# Minibinder variants against Trichinella tubulin-specific chaperone A

The target was tubulin-specific chaperone A from Trichinella.

Target sequence: MANRRRLFIQTNVVSRLIKDQRLYLQEFHSYQAQLQQLRHNNEDPDAILKMSKLVDESLMMVNDSAARLNNACKELCDQVKDLAALGDEEDVALSDRAKRILEEAQTVISSFVPPDPM

Starting binder sequence: SKEEELAKLEKEKAELEAKLAELKAKREEAKEAGEGPGGIEAVDLRAKYGMQIYETRQQLGDVINKIALI

In silico complex, binder last:
Amino acid sequence: MANRRRLFIQTNVVSRLIKDQRLYLQEFHSYQAQLQQLRHNNEDPDAILKMSKLVDESLMMVNDSAARLNNACKELCDQVKDLAALGDEEDVALSDRAKRILEEAQTVISSFVPPDPM
Amino acid sequence: SKEEELAKLEKEKAELEAKLAELKAKREEAKEAGEGPGGIEAVDLRAKYGMQIYETRQQLGDVINKIALI
Repeated sequence: MANRRRLFIQTNVVSRLIKDQRLYLQEFHSYQAQLQQLRHNNEDPDAILKMSKLVDESLMMVNDSAARLNNACKELCDQVKDLAALGDEEDVALSDRAKRILEEAQTVISSFVPPDPM
Repeated sequence: SKEEELAKLEKEKAELEAKLAELKAKREEAKEAGEGPGGIEAVDLRAKYGMQIYETRQQLGDVINKIALI
């Protein structure tokens, strides 16, 4: 049925967005660590400023990605609810996978660490 | 004055920290909710609190940064 296909596709969309969110978080945390090192070493102020801008830019990407992931998760939840009444064994497996992916998405969102102060 | 601004920001920080603790407790409580079609309501409720936690952490980070700039 069209609802089964939509659920399968949407689950894969959320799974891809989880991977994207992880990559953006890794980049952001990497820039944070580099900035912290530059400050610890009393590096050139221009280098510190440049890295600070990269941290800010990567944080914007993290936030944009998290918003897209959250919206995709809301859509997936609605699709799970739409299929729940059918009771078909294949629909149960699709719904269980979707629920596991939704929990994984929350784990990724919860791994966010706020920026360090300057 | 800077002293008045700092006191305001420290109060805001404390309020956000309390809100964060409350949201985390609500999300833990939601682990045990298993109602709704296909068992999805616990997942949906946990996701709602998870996003509120994320947003609160953003706000807390902004306040901490403002304090550091004073």

All structures and effects here were computed, not measured, by predicting each complex and scoring its interface.

## Trial 1: R27Y/R57K

R27Y/R57K scored far below the starting design. Binder Arg27, on the first helix, had hydrogen-bonded to target Ser110, while Arg57, on the second, had bonded to the backbone of target Ser110 and Phe112. The variant could not be placed reliably, perhaps because both links to this patch were disturbed at once.

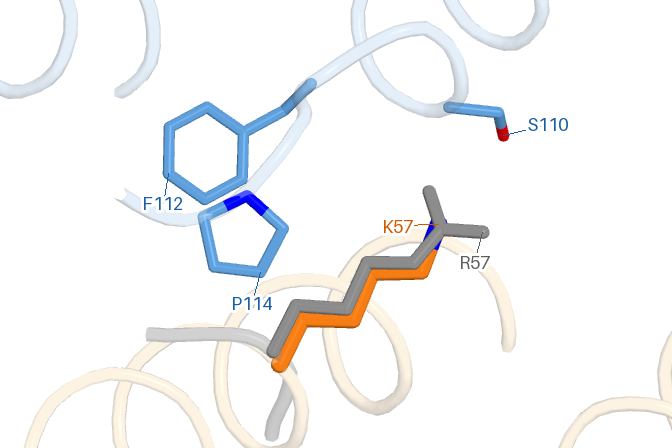
R57K on the earlier pose near target Ser110 and Phe112, with the old side chain gray, the new one orange and target residues blue. Here and below, any dashes link polar atoms that lie close in one sampled model; the discussion ignores those that don't recur across predictions.

## Trial 2: I64A/L69Y

The predicted effect of I64A/L69Y was positive, and this variant became the working design. Near the binder's C-terminus, the smaller Ala64 still rested against target Pro117. Binder Leu69 had only grazed target Met118, whereas Tyr69 hydrogen-bonded to target Arg39. That bond may have helped, although the two changes were not separated.

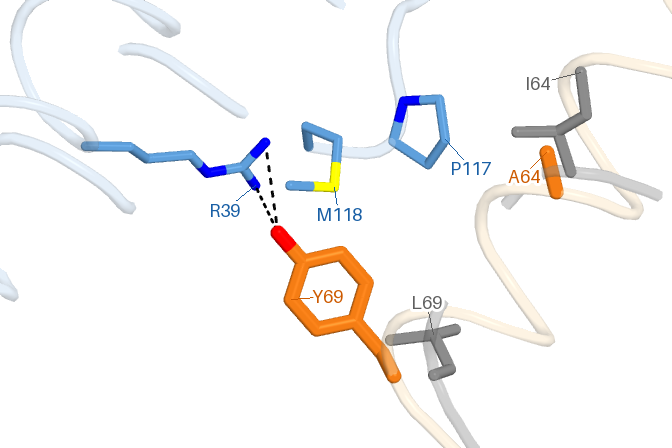
I64A/L69Y with target Arg39, Pro117 and Met118.

## Trial 3: Y54V/Q58I/A68Y

Y54V/Q58I/A68Y scored below the working design. Binder Tyr54 and Gln58 had both hydrogen-bonded to target Asn63, which valine and isoleucine side chains cannot do. The binder adopted another pose: its Val54 met target Leu102, Ile58 lay among target Asn70, Cys73, Lys74 and Cys77, and position 68 moved from target Pro117 to Asn63.

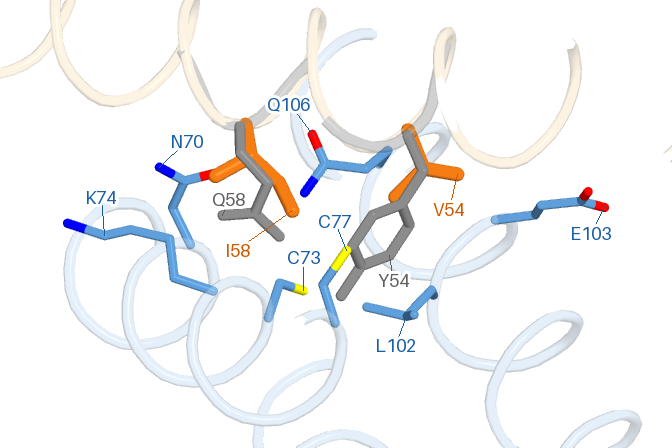
Q58I and Y54V, with the old binder laid onto the new pose, near target Asn70, Cys73 and Leu102.

## Trial 4: G38L/G39E/D44W

G38L/G39E/D44W had a strongly negative predicted effect. The backbone of binder Gly38 had bonded to target Lys99, and binder Asp44 had touched target Cys77 and formed a salt bridge with Lys81. No dependable pose emerged. Replacing two glycines may have strained the loop between the helices, while tryptophan put uncharged bulk where an acid had been.

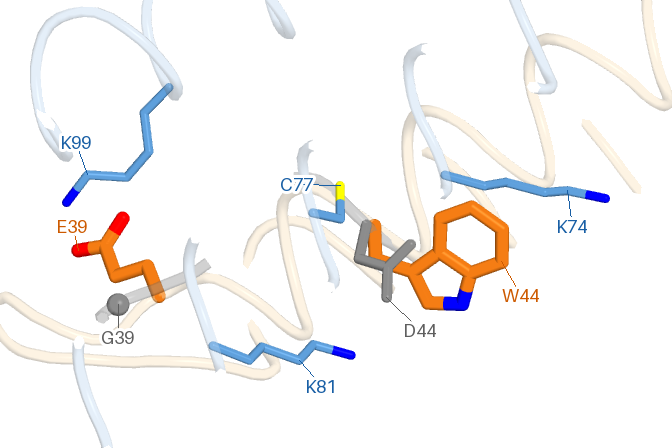
D44W and G39E on the earlier pose, near target Cys77, Lys81 and Lys99.

## Trial 5: R57K/A64I

With R57K/A64I, the binder scored far below the working design. Its position on the target became uncertain. Binder Ile64 had been tolerated in the starting design, so suspicion fell more on Lys57, which is shorter than arginine and might have reached the target backbone at Ser110 and Phe112 less readily in this setting.

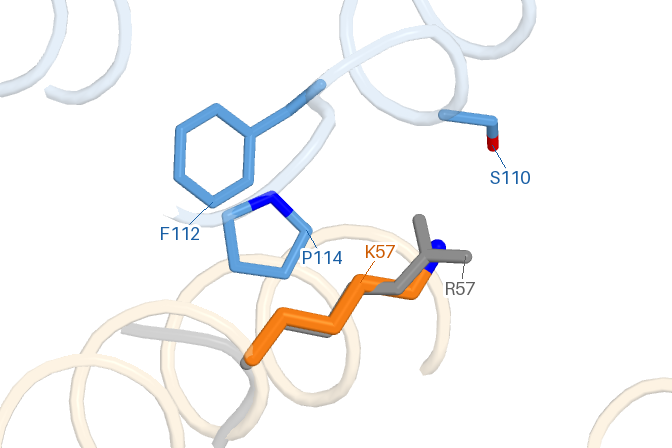
R57K on the earlier pose, beside target Ser110, Phe112 and Pro114.

## Trial 6: R46N/Y54L/Q58M

The predicted effect of R46N/Y54L/Q58M was large and negative. Binder Arg46 had only brushed target Gln106, but Tyr54 had lain against target Ala66, Ile109 and Phe112 and, like Gln58, bonded to target Asn63. The complex could not be modelled with confidence, possibly because leucine and methionine offered packing without those hydrogen bonds.

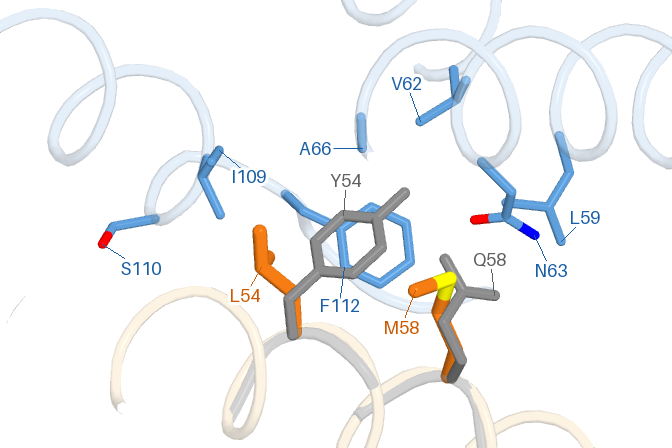
Y54L/Q58M on the earlier pose, among target Asn63, Ala66, Ile109 and Phe112.

## Trial 7: G34S/A64I

G34S/A64I scored about level with the working design and was not kept. Binder Ser34 made glancing contact with target Lys99 and Glu103, and Ile64 met target Pro117 as alanine had. The backbone bond to Lys99 passed from binder Gly38 to Gly36. Binder Arg46 gained a salt bridge to Glu103 while Ile40 lost its packing against Lys99, so gains and losses may have cancelled.

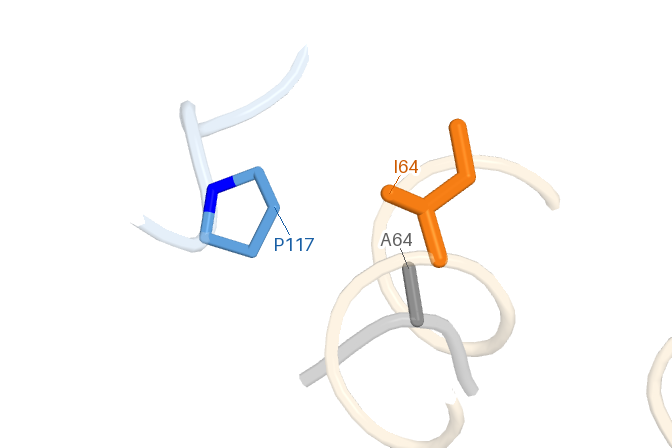
A64I beside target Pro117.

## Trial 8: Y54F/A68Y

Y54F/A68Y scored far below the working design. Binder Phe54 kept the ring's packing but, lacking the hydroxyl, lost the bond to target Asn63. The salt bridge from binder Glu41 to target Lys81 also disappeared. Binder Tyr68 added packing and a backbone bond at target Met118, which apparently did not compensate. Either the missing hydroxyl or the bulk at position 68 could have been responsible.

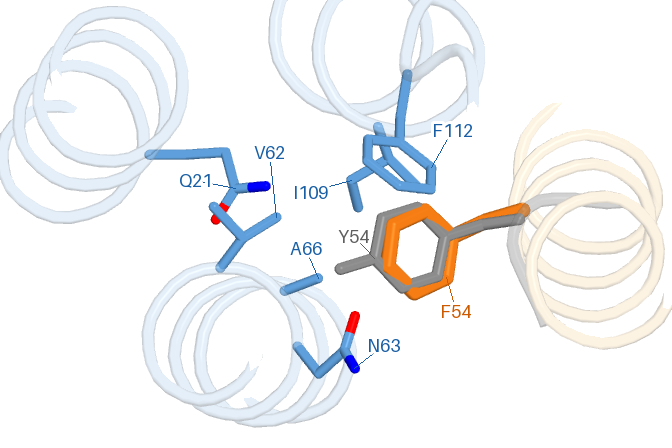
Y54F among target Asn63, Ala66, Ile109 and Phe112.

## Trial 9: A47T/Q58R/N65R

A47T/Q58R/N65R scored above the working design and replaced it. Binder Thr47 stayed against target Gln106, and Arg58 leaned on target Asn63 without glutamine's hydrogen bond. Binder Arg65 formed a salt bridge with target Asp56, where asparagine had merely skimmed Pro117. Elsewhere, binder Arg46 paired with target Glu103 and binder Asp44 packed against target Lys81. The added charge pairs plausibly contributed.

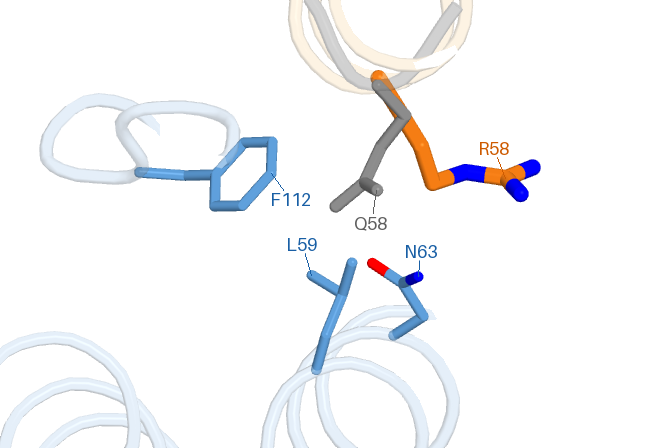
Q58R with target Leu59, Asn63 and Phe112.

## Trial 10: A64I/R65N

For A64I/R65N, the predicted effect was negative. Binder Asn65 gave up the salt bridge to target Asp56 for faint contact with the target's Pro115 to Pro117 loop, and Ile64 found no partner beyond Pro117. The lost bridge may have mattered in this design, but its effect was not isolated.

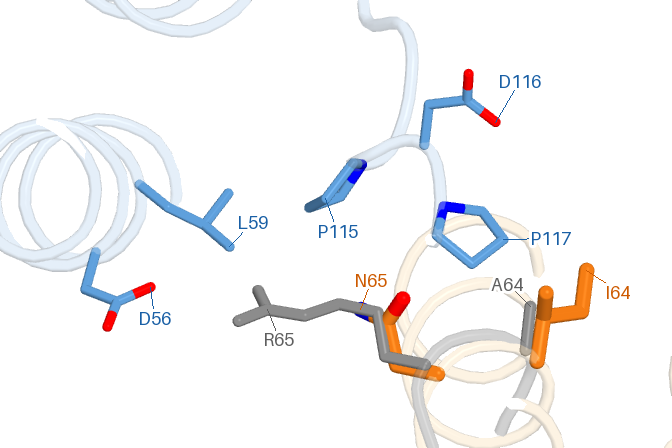
A64I/R65N with target Asp56, Pro115, Asp116 and Pro117.

## Trial 11: Y54R/R57K/R58Q

Y54R/R57K/R58Q had a positive predicted effect, and all three changes were carried forward. Binder Arg54 retained tyrosine's bond to target Asn63 and its packing against Ala66, Ile109 and Phe112, consistent with arginine's long aliphatic stem and polar tip. Binder Lys57 kept the backbone bonds to target Ser110 and Phe112 and, with Gln58, settled against that ring.

Binder Arg27 gained a bond to target Gln106 and Val43 gained packing, although Glu41 lost its salt bridge and Thr47 loosened. Lysine's tolerance at position 57 thus seemed to depend on the surrounding sequence.

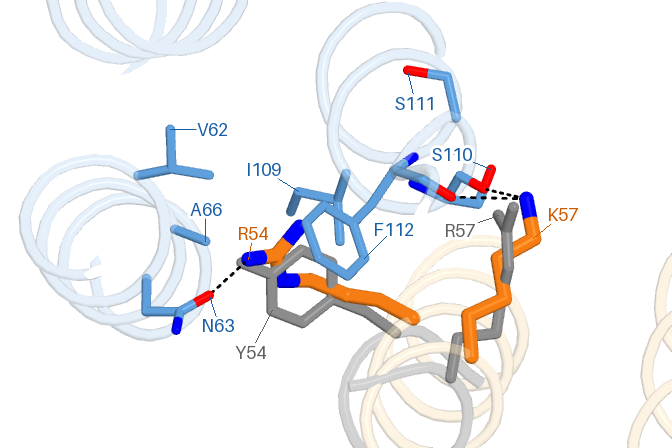
Y54R/R57K with target Asn63, Ile109, Ser110 and Phe112.

## Trial 12: I40G/R46E/R54Y

I40G/R46E/R54Y scored far below the working design. Binder Ile40 had nestled among target Val80, Lys81 and Lys99, and glycine removed that side chain. Binder Glu46 put a negative charge where arginine had paired with target Glu103. No trustworthy pose remained, and these two changes seemed likelier causes than the previously tolerated Tyr54.

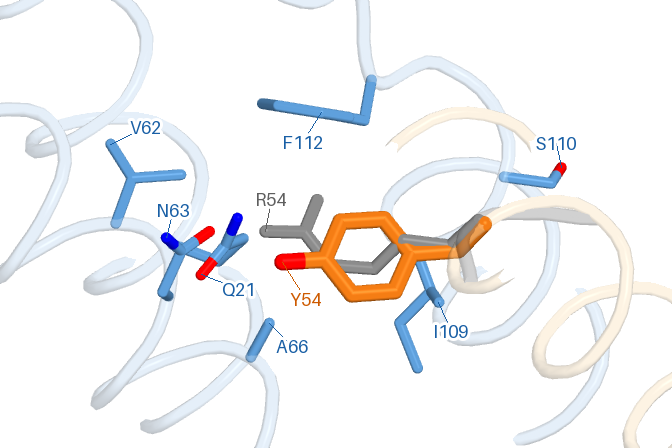
R54Y on the earlier pose, near target Asn63, Ala66, Ile109 and Phe112.

## Trial 13: T47A/A64I

The predicted effect of T47A/A64I was negative. Binder Thr47 had lightly touched target Cys73, Leu102 and Gln106, whereas alanine reached only Gln106. Binder Ile64 remained against target Pro117, now joined by binder Arg65. These small differences did not clearly explain the drop.

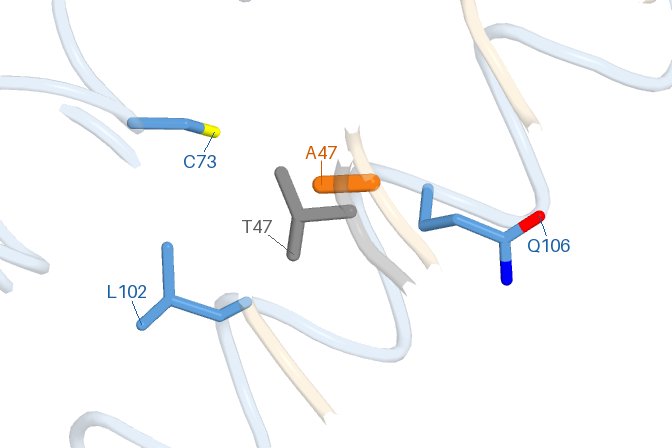
T47A with target Cys73, Leu102 and Gln106.

## Trial 14: G50H/M51W/A64F

G50H/M51W/A64F produced a strongly negative predicted effect. Binder Gly50 had sat close to target Gln106, Ile109 and Ser110, with Met51 against target Asn70 and Ala64 against target Pro117. With large rings at all three sites, the binder found no convincing placement, which suggested crowding.

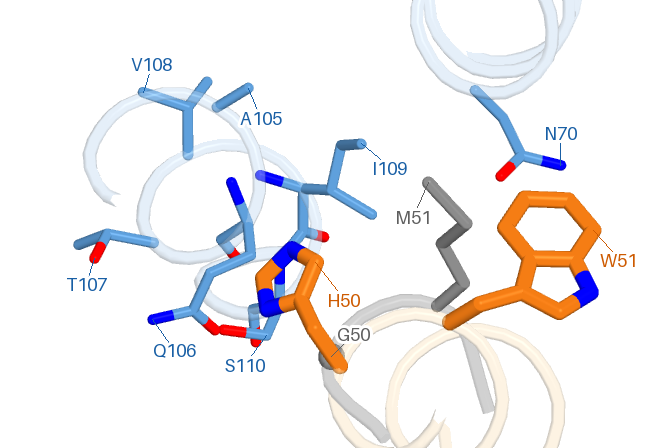
G50H/M51W on the earlier pose, near target Asn70, Gln106, Ile109 and Ser110.

## Trial 15: I40E/D44F/Y69R

The I40E/D44F/Y69R variant scored far below the working design. Its pose was unresolved. Binder Glu40 would have brought charge into a packed site beside target Val80, and Phe44 could not preserve aspartate's salt bridge to target Lys81. Binder Tyr69 had hardly reached target Pro117, so its replacement probably mattered less.

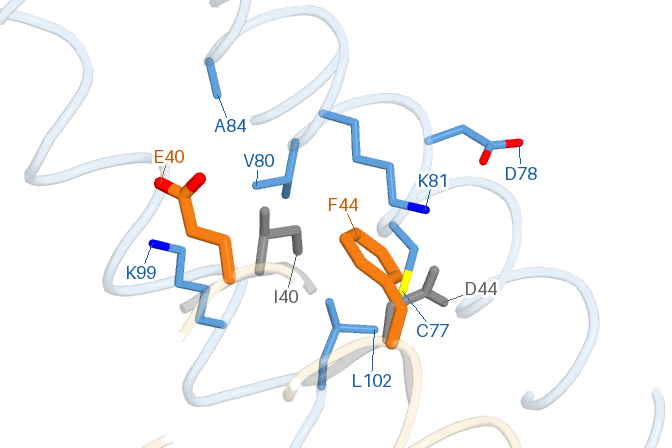
I40E/D44F on the earlier pose, near target Cys77, Val80, Lys81 and Lys99.

## Trial 16: T47A/R54Y

T47A/R54Y scored below the working design. Binder Tyr54 reproduced arginine's contacts, and Ala47 again lost light contact with target Cys73 and Leu102. Binder Glu41 and Gln58 even regained their links to target Lys81 and Asn63, so the contacts left the result unexplained. T47A, shared with trial 13, was a possible common cause.

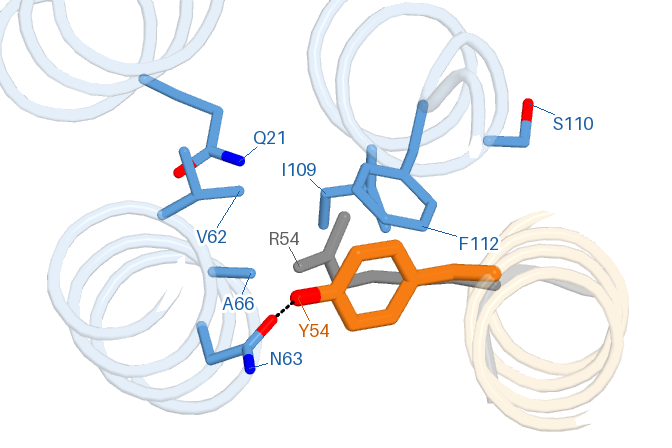
R54Y with target Asn63, Ala66, Ile109 and Phe112.

## Trial 17: G34S/R65N

The predicted effect of G34S/R65N was positive, and both changes were kept. Binder Ser34 brushed target Glu103, where glycine had made no steady contact. Binder Arg65 was by now no longer paired with target Asp56, so asparagine may have cost less than in trial 10. Binder Glu41 recovered its salt bridge to target Lys81, a possible source of the gain, while Val43 lost its packing against target Glu103.

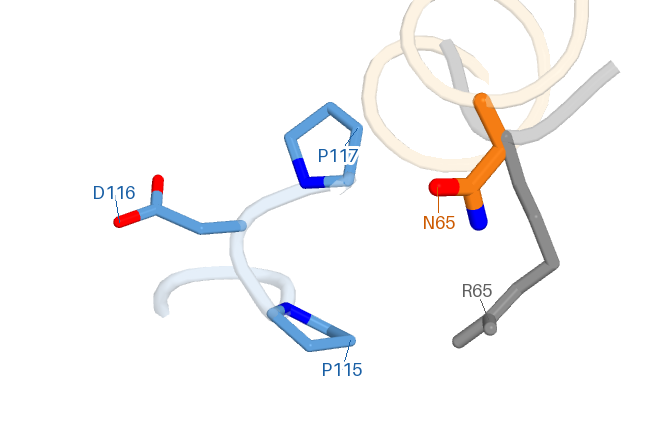
R65N beside target Pro115, Asp116 and Pro117.

## The resulting design and what the predictions favored

Trial 17 gave the best design, which scored far above the start and differed from it by G34S/A47T/Y54R/R57K/I64A/L69Y.

Final binder sequence: SKEEELAKLEKEKAELEAKLAELKAKREEAKEASEGPGGIEAVDLRTKYGMQIRETKQQLGDVANKIAYI

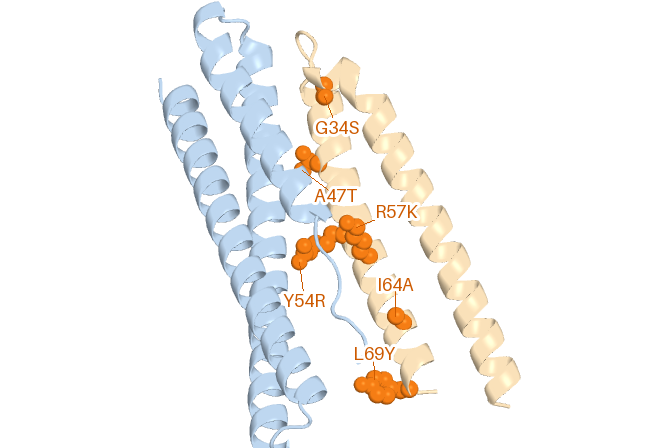
The whole final complex, with the target pale blue, the binder pale orange and side chains that differ from the start as orange spheres.

The predictions favored an interface carried mainly by the binder's second helix. At one end, hydrophobic Ile40 and Val43 covered target Val80, Lys99 and Leu102, acidic Glu41 and Asp44 paired with target Lys81, and basic Arg46 met target Glu103. Further along, binder position 54 was best served by a side chain that could both pack against target Ala66, Ile109 and Phe112 and hydrogen-bond to Asn63. Donors at binder positions 27 and 57 engaged target Ser110 and the nearby backbone, with Lys57 faring well only alongside Arg54. Threonine at binder position 47 and alanine at 64 accompanied the highest-scoring designs.

Because changes always came in groups, the cautions were inferences too. The predictions disfavored variants that removed or charged binder Ile40, put aromatics at 44, reversed the charge at 46, replaced the loop glycines at 38 and 39, crowded 50, 51 and 64 with rings, or left 54 without a hydrogen-bonding group.